# Substitutions in a minibinder against a MarR family protein

The starting design is a helical minibinder of 63 residues, set against a helical surface of a MarR family protein from Chitinibacteraceae. All structures and binding outcomes here come from computation, not from experiment.

Target sequence: MNPKHLNEAQELLFYAYRAFTAAPDALLDERGWNRVHHRLLHFINRDPGISVNGLLEKLGVSKQAVHGPLKALVDAGLVQSMADEEDRRVKCLTLTPAGEQLEAALSGPQYALLNEVFDTAGAQAVAGWQTVMRALAASALADVA

Starting binder sequence: NDRRVFTLLVLAFAAYVVTGDAEAALRTLEETWERYRSDDPFVKNHYERFRRVLRRKVAEAAQ

Folding the sequences together gives this model.
């Protein structure tokens, strides 16, 4: 692949990220929140009861990076934090009904964008895109160990 | 201007996602666009996408 294609790939990642995050970021900005808050809501929604450490592992970040955002979500009544019955030092997380509504509002526009783009591009293009994205994502997650 | 218009469009679409009421959301979305038009292609493209999705959902509910 020549340098022109690599430059284009780099630019496409930037523009695709802007398009993908613009709608949820508009809603997050109204609350003074950012991508970290949405990521927390997303992963807790996908794995209700996830421990804080399990969440950090999925995000590939330190506890310090999520402490403030997680506290803000709990204080706002969007996330419920409960001590594990067998080890009370372990905190387990679920979304409240309000948290589920906000997560849906943040992700819904992203799903609408992806559905329309995927339908237009077709299954073969989406499969190729997934192959590339999984390779990139695996590199980023492997570096956090 | 453009940032505020964009936020209002997203709020209209988010109302559909939360409530399931595509007709109300479409009405809000189109009223917002009628009052607060934007020359920014990024904002316009999102408006048109949200509108296409909501119109499809309204048509599906009428069946």
């Amino acid at each position: 692949m020549n340098p022109k294609h690599l430059n284009e790939a780099q630019e496409l990642l930037f523009y695709a990220y802007r398009a993908f995050t613009a709608a949820p970021d508009a809603l997050l900005d109204e609350r003074g929140w950012n991508r970290v808050h949405h990521r927390l809501l997303h992963f807790i929604n996908r794995d209700p009861g996830i421990s804080v450490n399990g969440l950090l592992e999925k995000l590939g970040v330190s506890k310090q990076a999520v402490h403030g955002p997680l506290k803000a979500l709990v204080d706002a009544g969007l996330v419920q934090s409960m001590a594990d019955e067998e080890d009370r030092r372990v905190k387990c997380l679920t979304l409240t009904p309000a948290g589920e509504q906000l997560e849906a509002a943040l992700s819904g526009p992203q799903y609408a964008l992806l559905n329309e783009v995927f339908d237009t591009a077709g299954a073969q293009a989406v499969a190729g895109w997934q192959t590339v994205m999984r390779a990139l994502a695996a590199s980023a997650l492997a570096d956090v160990a | 201007n453009d940032r505020r218009v964009f936020t209002l469009l997203v709020l209209a679409f988010a109302a559909y996602v939360v409530t399931g009421d595509a007709e109300a959301a479409l009405r809000t979305l189109e009223e917002t666009w009628e009052r607060y038009r934007s020359d920014d292609p990024f904002v316009k493209n999102h408006y048109e996408r949200f509108r296409r999705v909501l119109r499809r959902k309204v048509a599906e509910a009428a069946q």

On the binder's first helix, F6, V10 and L11 cover the target's A22, A23, A26 and L27, while R3 pairs with D29 and T7 meets E30. Further along, binder residues F13, A14, V17 and V18 lie against the target stretch from Q101 to A112. On the third helix, F42 touches the target's A19 and A22, F50 touches P109, and R49 and R52 form salt bridges with E116.

Each variant is built from and compared with the current lead, initially this design. Substitutions always refer to the binder.

## L11->Q and F13->T

Problem: What happens when L11->Q and F13->T make the first helix more polar?

Solution: The pair is predicted to be strongly deleterious. In the lead, L11 covers the target's L27, and F13 lies over P109 and A112. The variant cannot be placed reliably, so its contacts are unknown. Losing nonpolar cover on both patches is a plausible cause.

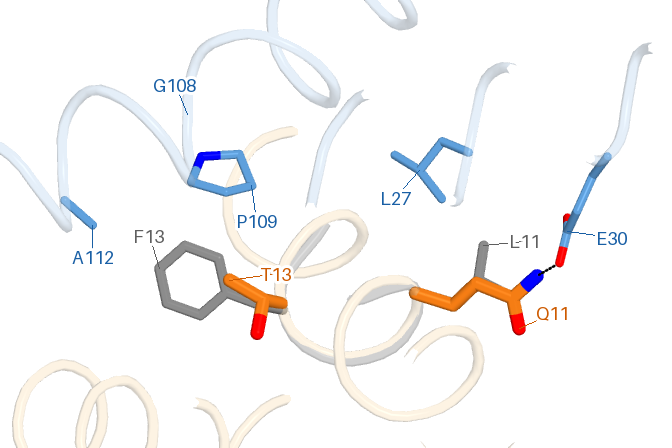
L11->Q and F13->T near target L27, E30, P109 and A112, with old side chains gray, new ones orange and target residues blue. These views use one predicted model apiece and draw its polar contacts as dashes; the text follows the consensus of the predictions, so the two can differ.

## F50->M and R52->E

Problem: How does the third helix respond to F50->M with R52->E?

Solution: These substitutions are predicted to destabilize the complex greatly, leaving its arrangement uncertain. F50 offers a flat ring to the target's P109, and R52 pairs with E116. Methionine is more flexible than that ring, and a glutamate would probably repel E116.

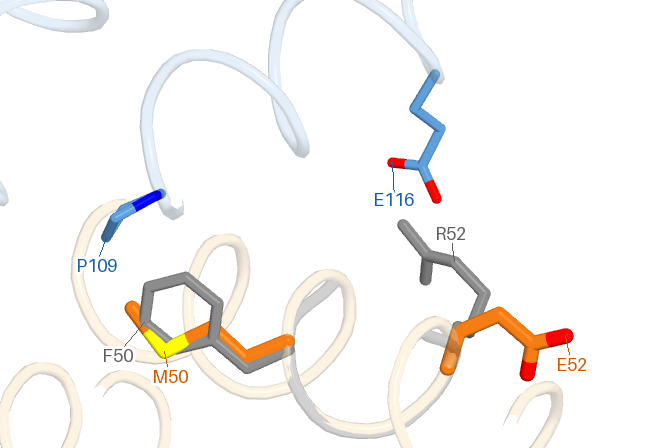
F50->M and R52->E beside target P109 and E116, with the variant laid onto the lead's pose.

## F6->Y and F42->P

Problem: What follows from changing two phenylalanines through F6->Y and F42->P?

Solution: A large deleterious effect is predicted, and no dependable binding mode emerges. The original rings cover target alanines: A22, A23 and A26 for F6, and A19 and A22 for F42. Tyrosine brings a hydroxyl to this nonpolar patch, while proline removes a ring and may distort the third helix.

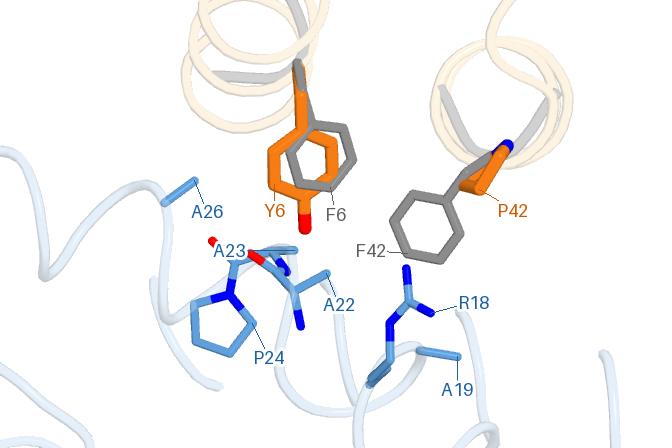
F6->Y and F42->P near target A19, A22, A23 and A26, with the variant superposed on the lead's pose.

## F6->L and R52->K

Problem: Does it matter if F6->L and R52->K change shape while keeping chemical class?

Solution: Together they are predicted to be deleterious, and the variant's position on the target is unresolved. Leucine may cover the target's A22, A23 and A26 less fully than F6 does. Lysine keeps the charge that R52 presents to E116 but offers fewer hydrogen bonds.

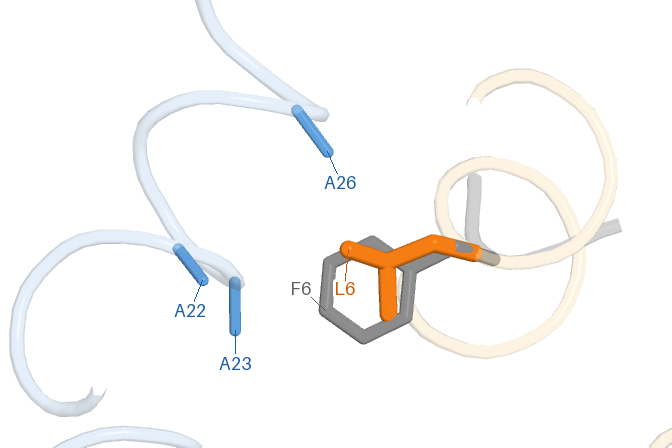
F6->L beside target A22, A23 and A26.

## V10->W and V18->L

Problem: What is the effect of enlarging two valines with V10->W and V18->L?

Solution: The variant is predicted to destabilize the complex severely. V10 sits against the target's A23 and L27, and V18 reaches Q101. Without a trustworthy model of the new contacts, crowding by the much larger tryptophan is only a reasonable guess.

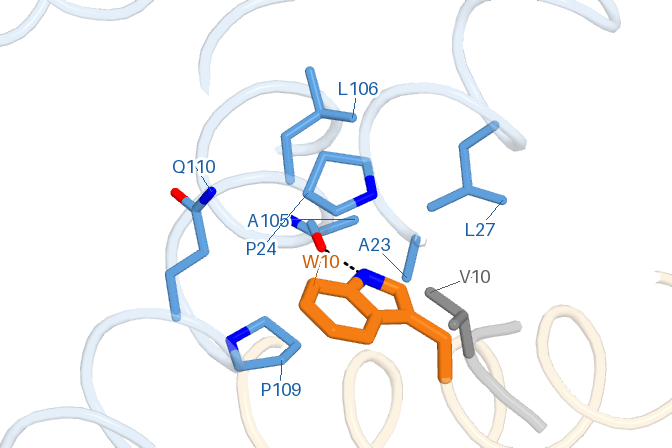
V10->W among target A23, L27, A105 and P109.

## R3->K and V17->L

Problem: How does the design fare with R3->K and V17->L?

Solution: This combination is predicted to be deleterious. In the lead, R3 forms a salt bridge with the target's D29, and V17 rests against A104 and G108. Both replacements are chemically conservative, and the variant docks too uncertainly to explain the loss.

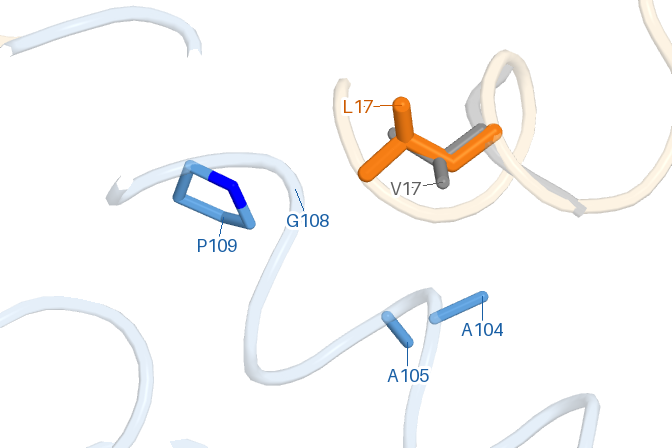
V17->L near target A104, A105, G108 and P109.

## R3->K and L11->K

Problem: What changes when R3->K is paired with L11->K?

Solution: The pair is predicted to be beneficial, and this variant becomes the current lead. K3 only grazes the target's D29, giving up the salt bridge, while position 11 trades its contact with L27 for a salt bridge to E30. Binder F42 also gains contact with target R18. Lysine seems suited to position 11, where the target's nonpolar patch borders an acidic residue, although its effect is not tested alone.

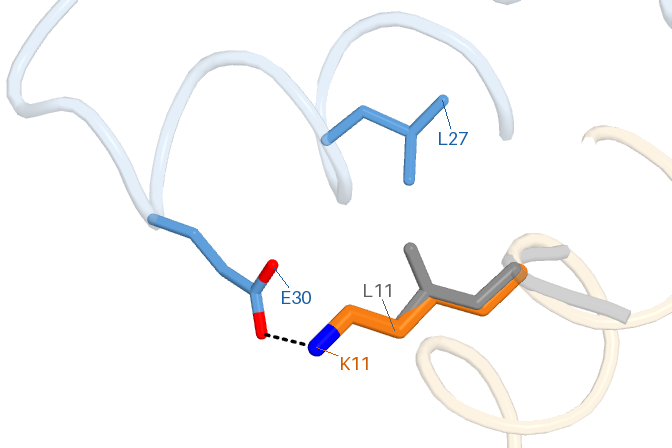
L11->K beside target L27 and E30.

## F6->P and R49->A

Problem: What do F6->P and R49->A do to the interface?

Solution: They are predicted to be highly deleterious, with no settled placement for the binder. Proline removes the ring covering the target's A22, A23 and A26 and may disrupt the first helix. Alanine is probably too short to replace R49, which lies along L113 and pairs with E116.

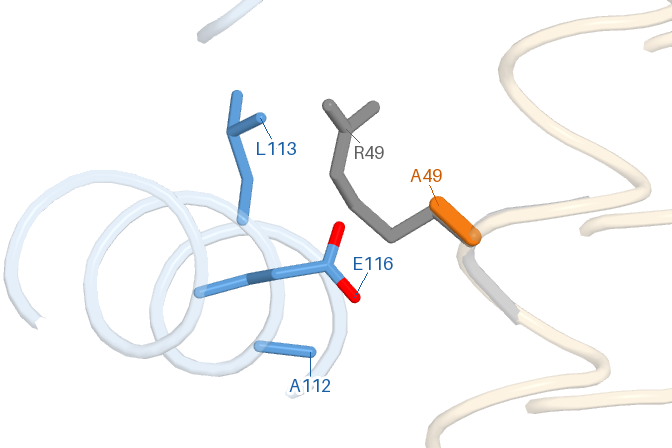
R49->A near target A112, L113 and E116, with the variant overlaid on the lead's pose.

## F13->Y and A14->D

Problem: How are the neighbouring substitutions F13->Y and A14->D received?

Solution: They are predicted to destabilize the complex. Y13 keeps the contacts with the target's P109 and A112, and D14 still meets A105, but binder V17 loses touch with G108. Holding a carboxylate against a nonpolar surface is likely costly, and the added hydroxyl may contribute too.

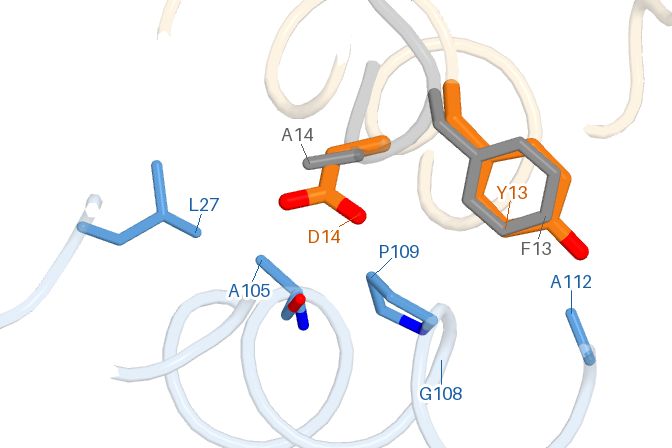
F13->Y and A14->D near target L27, A105, P109 and A112.

## V17->F and H46->F

Problem: What comes of adding a phenylalanine to each contacting helix with V17->F and H46->F?

Solution: The result is predicted to be strongly beneficial, and both substitutions enter the current lead. Position 17 shifts from the target's A104 and G108 to G108 and P109. F46 settles against A19, which histidine only brushed, while binder F42 loses its contact with R18. Glycine and alanine leave a helix surface open, so broad rings plausibly fit here and bury more nonpolar area. The share of each ring is unknown.

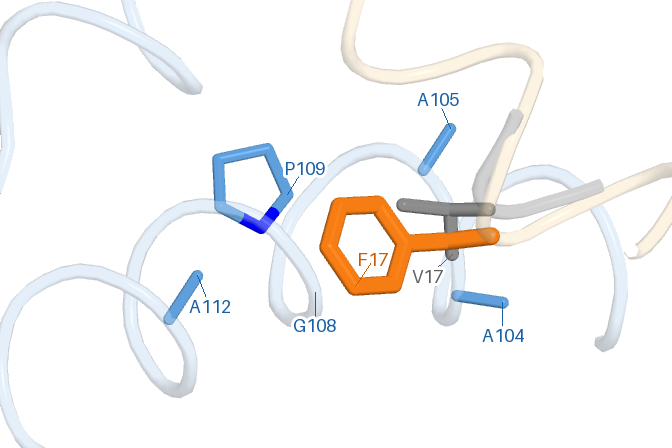
V17->F near target A104, G108 and P109.

## A14->M and R56->K

Problem: Where do A14->M and R56->K take the design?

Solution: A large destabilization of the complex is predicted. M14 keeps the target's A105 and also reaches L27, but binder V18 loses a contact it has with A105 in the lead. R56 forms a salt bridge with target E116, whereas K56 finds no lasting partner. The lost bridge, or methionine wedging the helices apart, could outweigh the added contact.

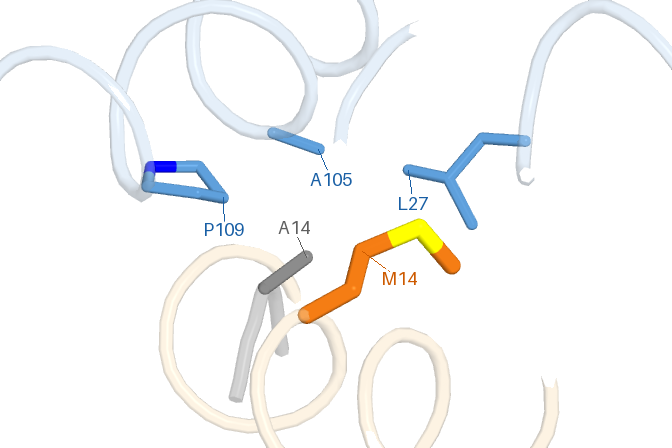
A14->M among target L27, A105 and P109.

## V10->I and R52->Y

Problem: What is the outcome of V10->I together with R52->Y?

Solution: The variant is predicted to be deleterious. I10 touches the same target residues as valine, A23 and L27. Y52 still lies against E116 but cannot form the salt bridge that arginine makes. That lost charge pairing is the most visible explanation, though isoleucine's extra bulk may also matter.

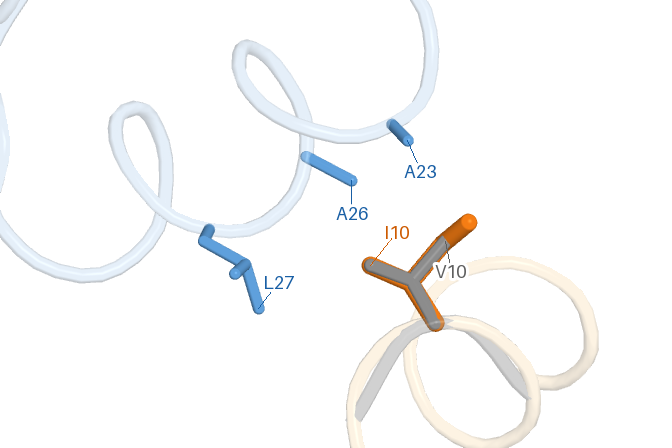
V10->I beside target A23, A26 and L27.

## F17->V and V53->T

Problem: What happens when F17->V restores the original residue alongside V53->T?

Solution: These changes are predicted to destabilize the complex. V17 returns to the target's A104 and G108, giving up P109, and binder V18 loses A105. V53 only skims the target's A112 and E116, and T53 makes no persistent contact. This is consistent with a useful ring at position 17, but the threonine prevents a clean test.

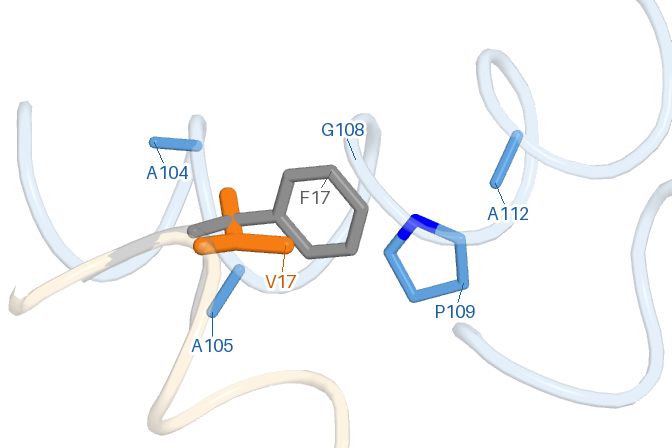
F17->V near target A104, G108 and P109.

## A14->K and R49->K

Problem: How do the two lysines of A14->K and R49->K affect the design?

Solution: Their joint effect is predicted to be severely deleterious, and the docking becomes unreliable. A14 faces the target's A105, a setting that probably suits neither lysine's length nor its charge. K49 keeps a positive charge but might not reproduce arginine's fit against L113 and E116.

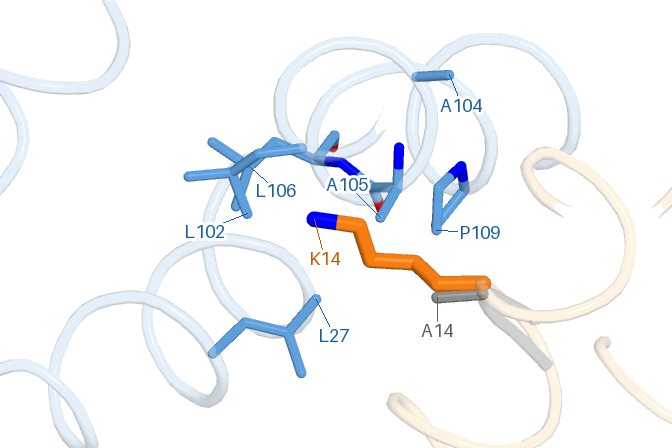
A14->K near target L27, A105 and P109, with the variant laid onto the lead's pose.

## A14->V and F17->A

Problem: What if A14->V and F17->A move bulk along the first helix?

Solution: The exchange is predicted to destabilize the complex greatly, and no clear binding geometry results. Alanine removes the ring covering the target's G108 and P109. Valine adds a branched side chain opposite A105, where space may be tight, and favors helices less than alanine does.

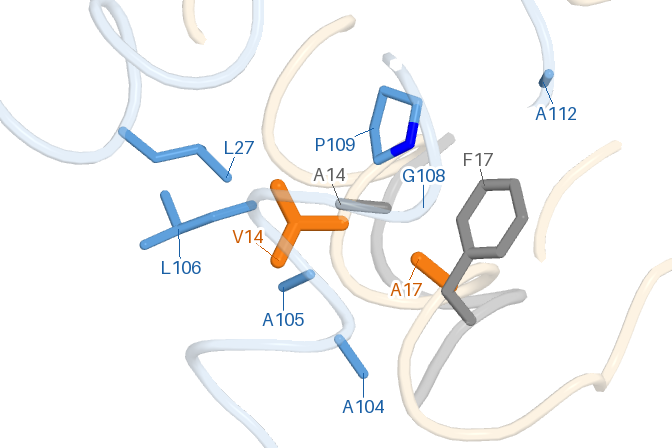
A14->V and F17->A near target A105, G108 and P109, with the variant superposed on the lead's pose.

## A14->L and F46->W

Problem: How does the interface respond to the larger side chains of A14->L and F46->W?

Solution: This pair is predicted to be strongly deleterious. In the lead, A14 contacts the target's A105, and F46 contacts A19. The variant's placement is too doubtful to show new contacts, but either enlargement could overfill a close fit.

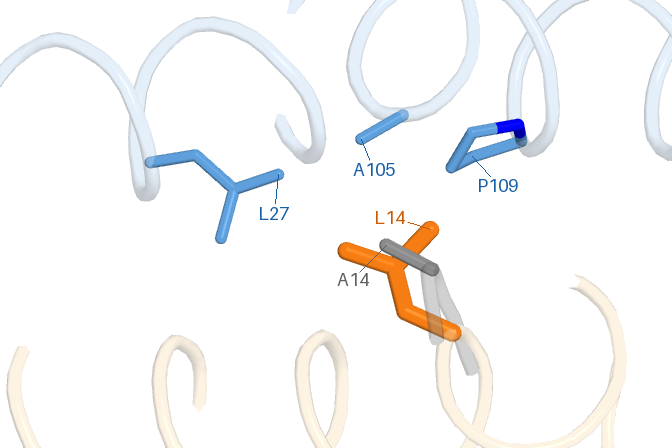
A14->L among target L27, A105 and P109.

## N1->S and R49->M

Problem: What results from N1->S at the binder's tip and R49->M on its third helix?

Solution: The variant is predicted to be beneficial and becomes the current lead. Neither residue at position 1 holds a contact with the target. M49 gives up the salt bridge with E116 but lies against both L113 and E116. Binder R52 and R56 still pair with that glutamate, so a long, uncharged side chain may serve better than another arginine. Methionine is the likelier contributor, though it is not isolated.

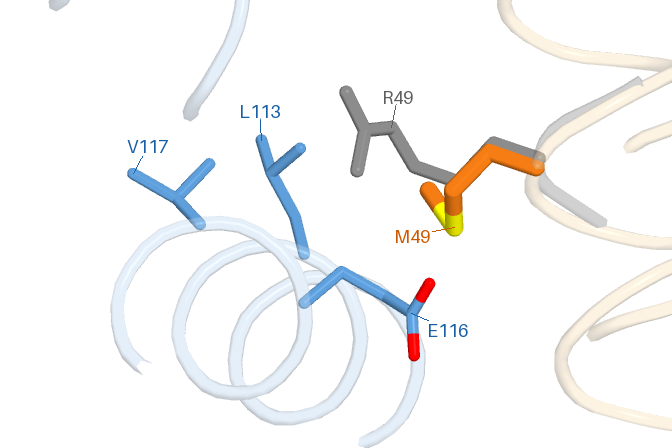
R49->M beside target L113, E116 and V117.

## What this target wants from a binder

The best design carries N1->S, R3->K, L11->K, V17->F, H46->F and R49->M. Its interface is modelled with confidence, and it is predicted to bind far better than the starting design.

Final binder sequence: SDKRVFTLLVKAFAAYFVTGDAEAALRTLEETWERYRSDDPFVKNFYEMFRRVLRRKVAEAAQ

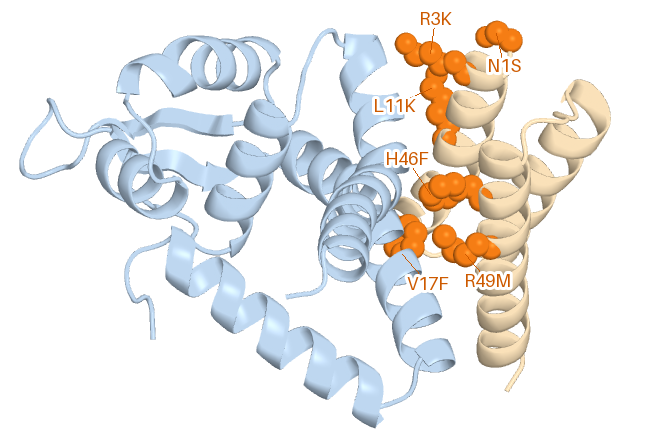
The whole final complex, with the target pale blue, the binder pale orange and side chains that differ from the start as orange spheres.

Because every variant changes two positions, preferences at single positions are inferences. The predictions favor aromatic rings over the target's small residues. Binder F6, F42 and F46 cover the alanines from A19 to A26, while F13 and F17 cover G108, P109 and A112. Between these patches they favor compact side chains: binder V10 against A23 and L27, and A14 against A105. Long, nonpolar M49 suits the target's L113.

Positive charge is favored where it reaches an acidic partner, with binder K11 at the target's E30, and R52 and R56 at E116. Not every salt bridge appears necessary, since those from positions 3 and 49 disappear in improved variants.

The predictions argue against enlarging positions 10 or 14, shrinking the interface rings or making them more polar, placing proline in the contacting helices, and replacing the arginines at 52 and 56.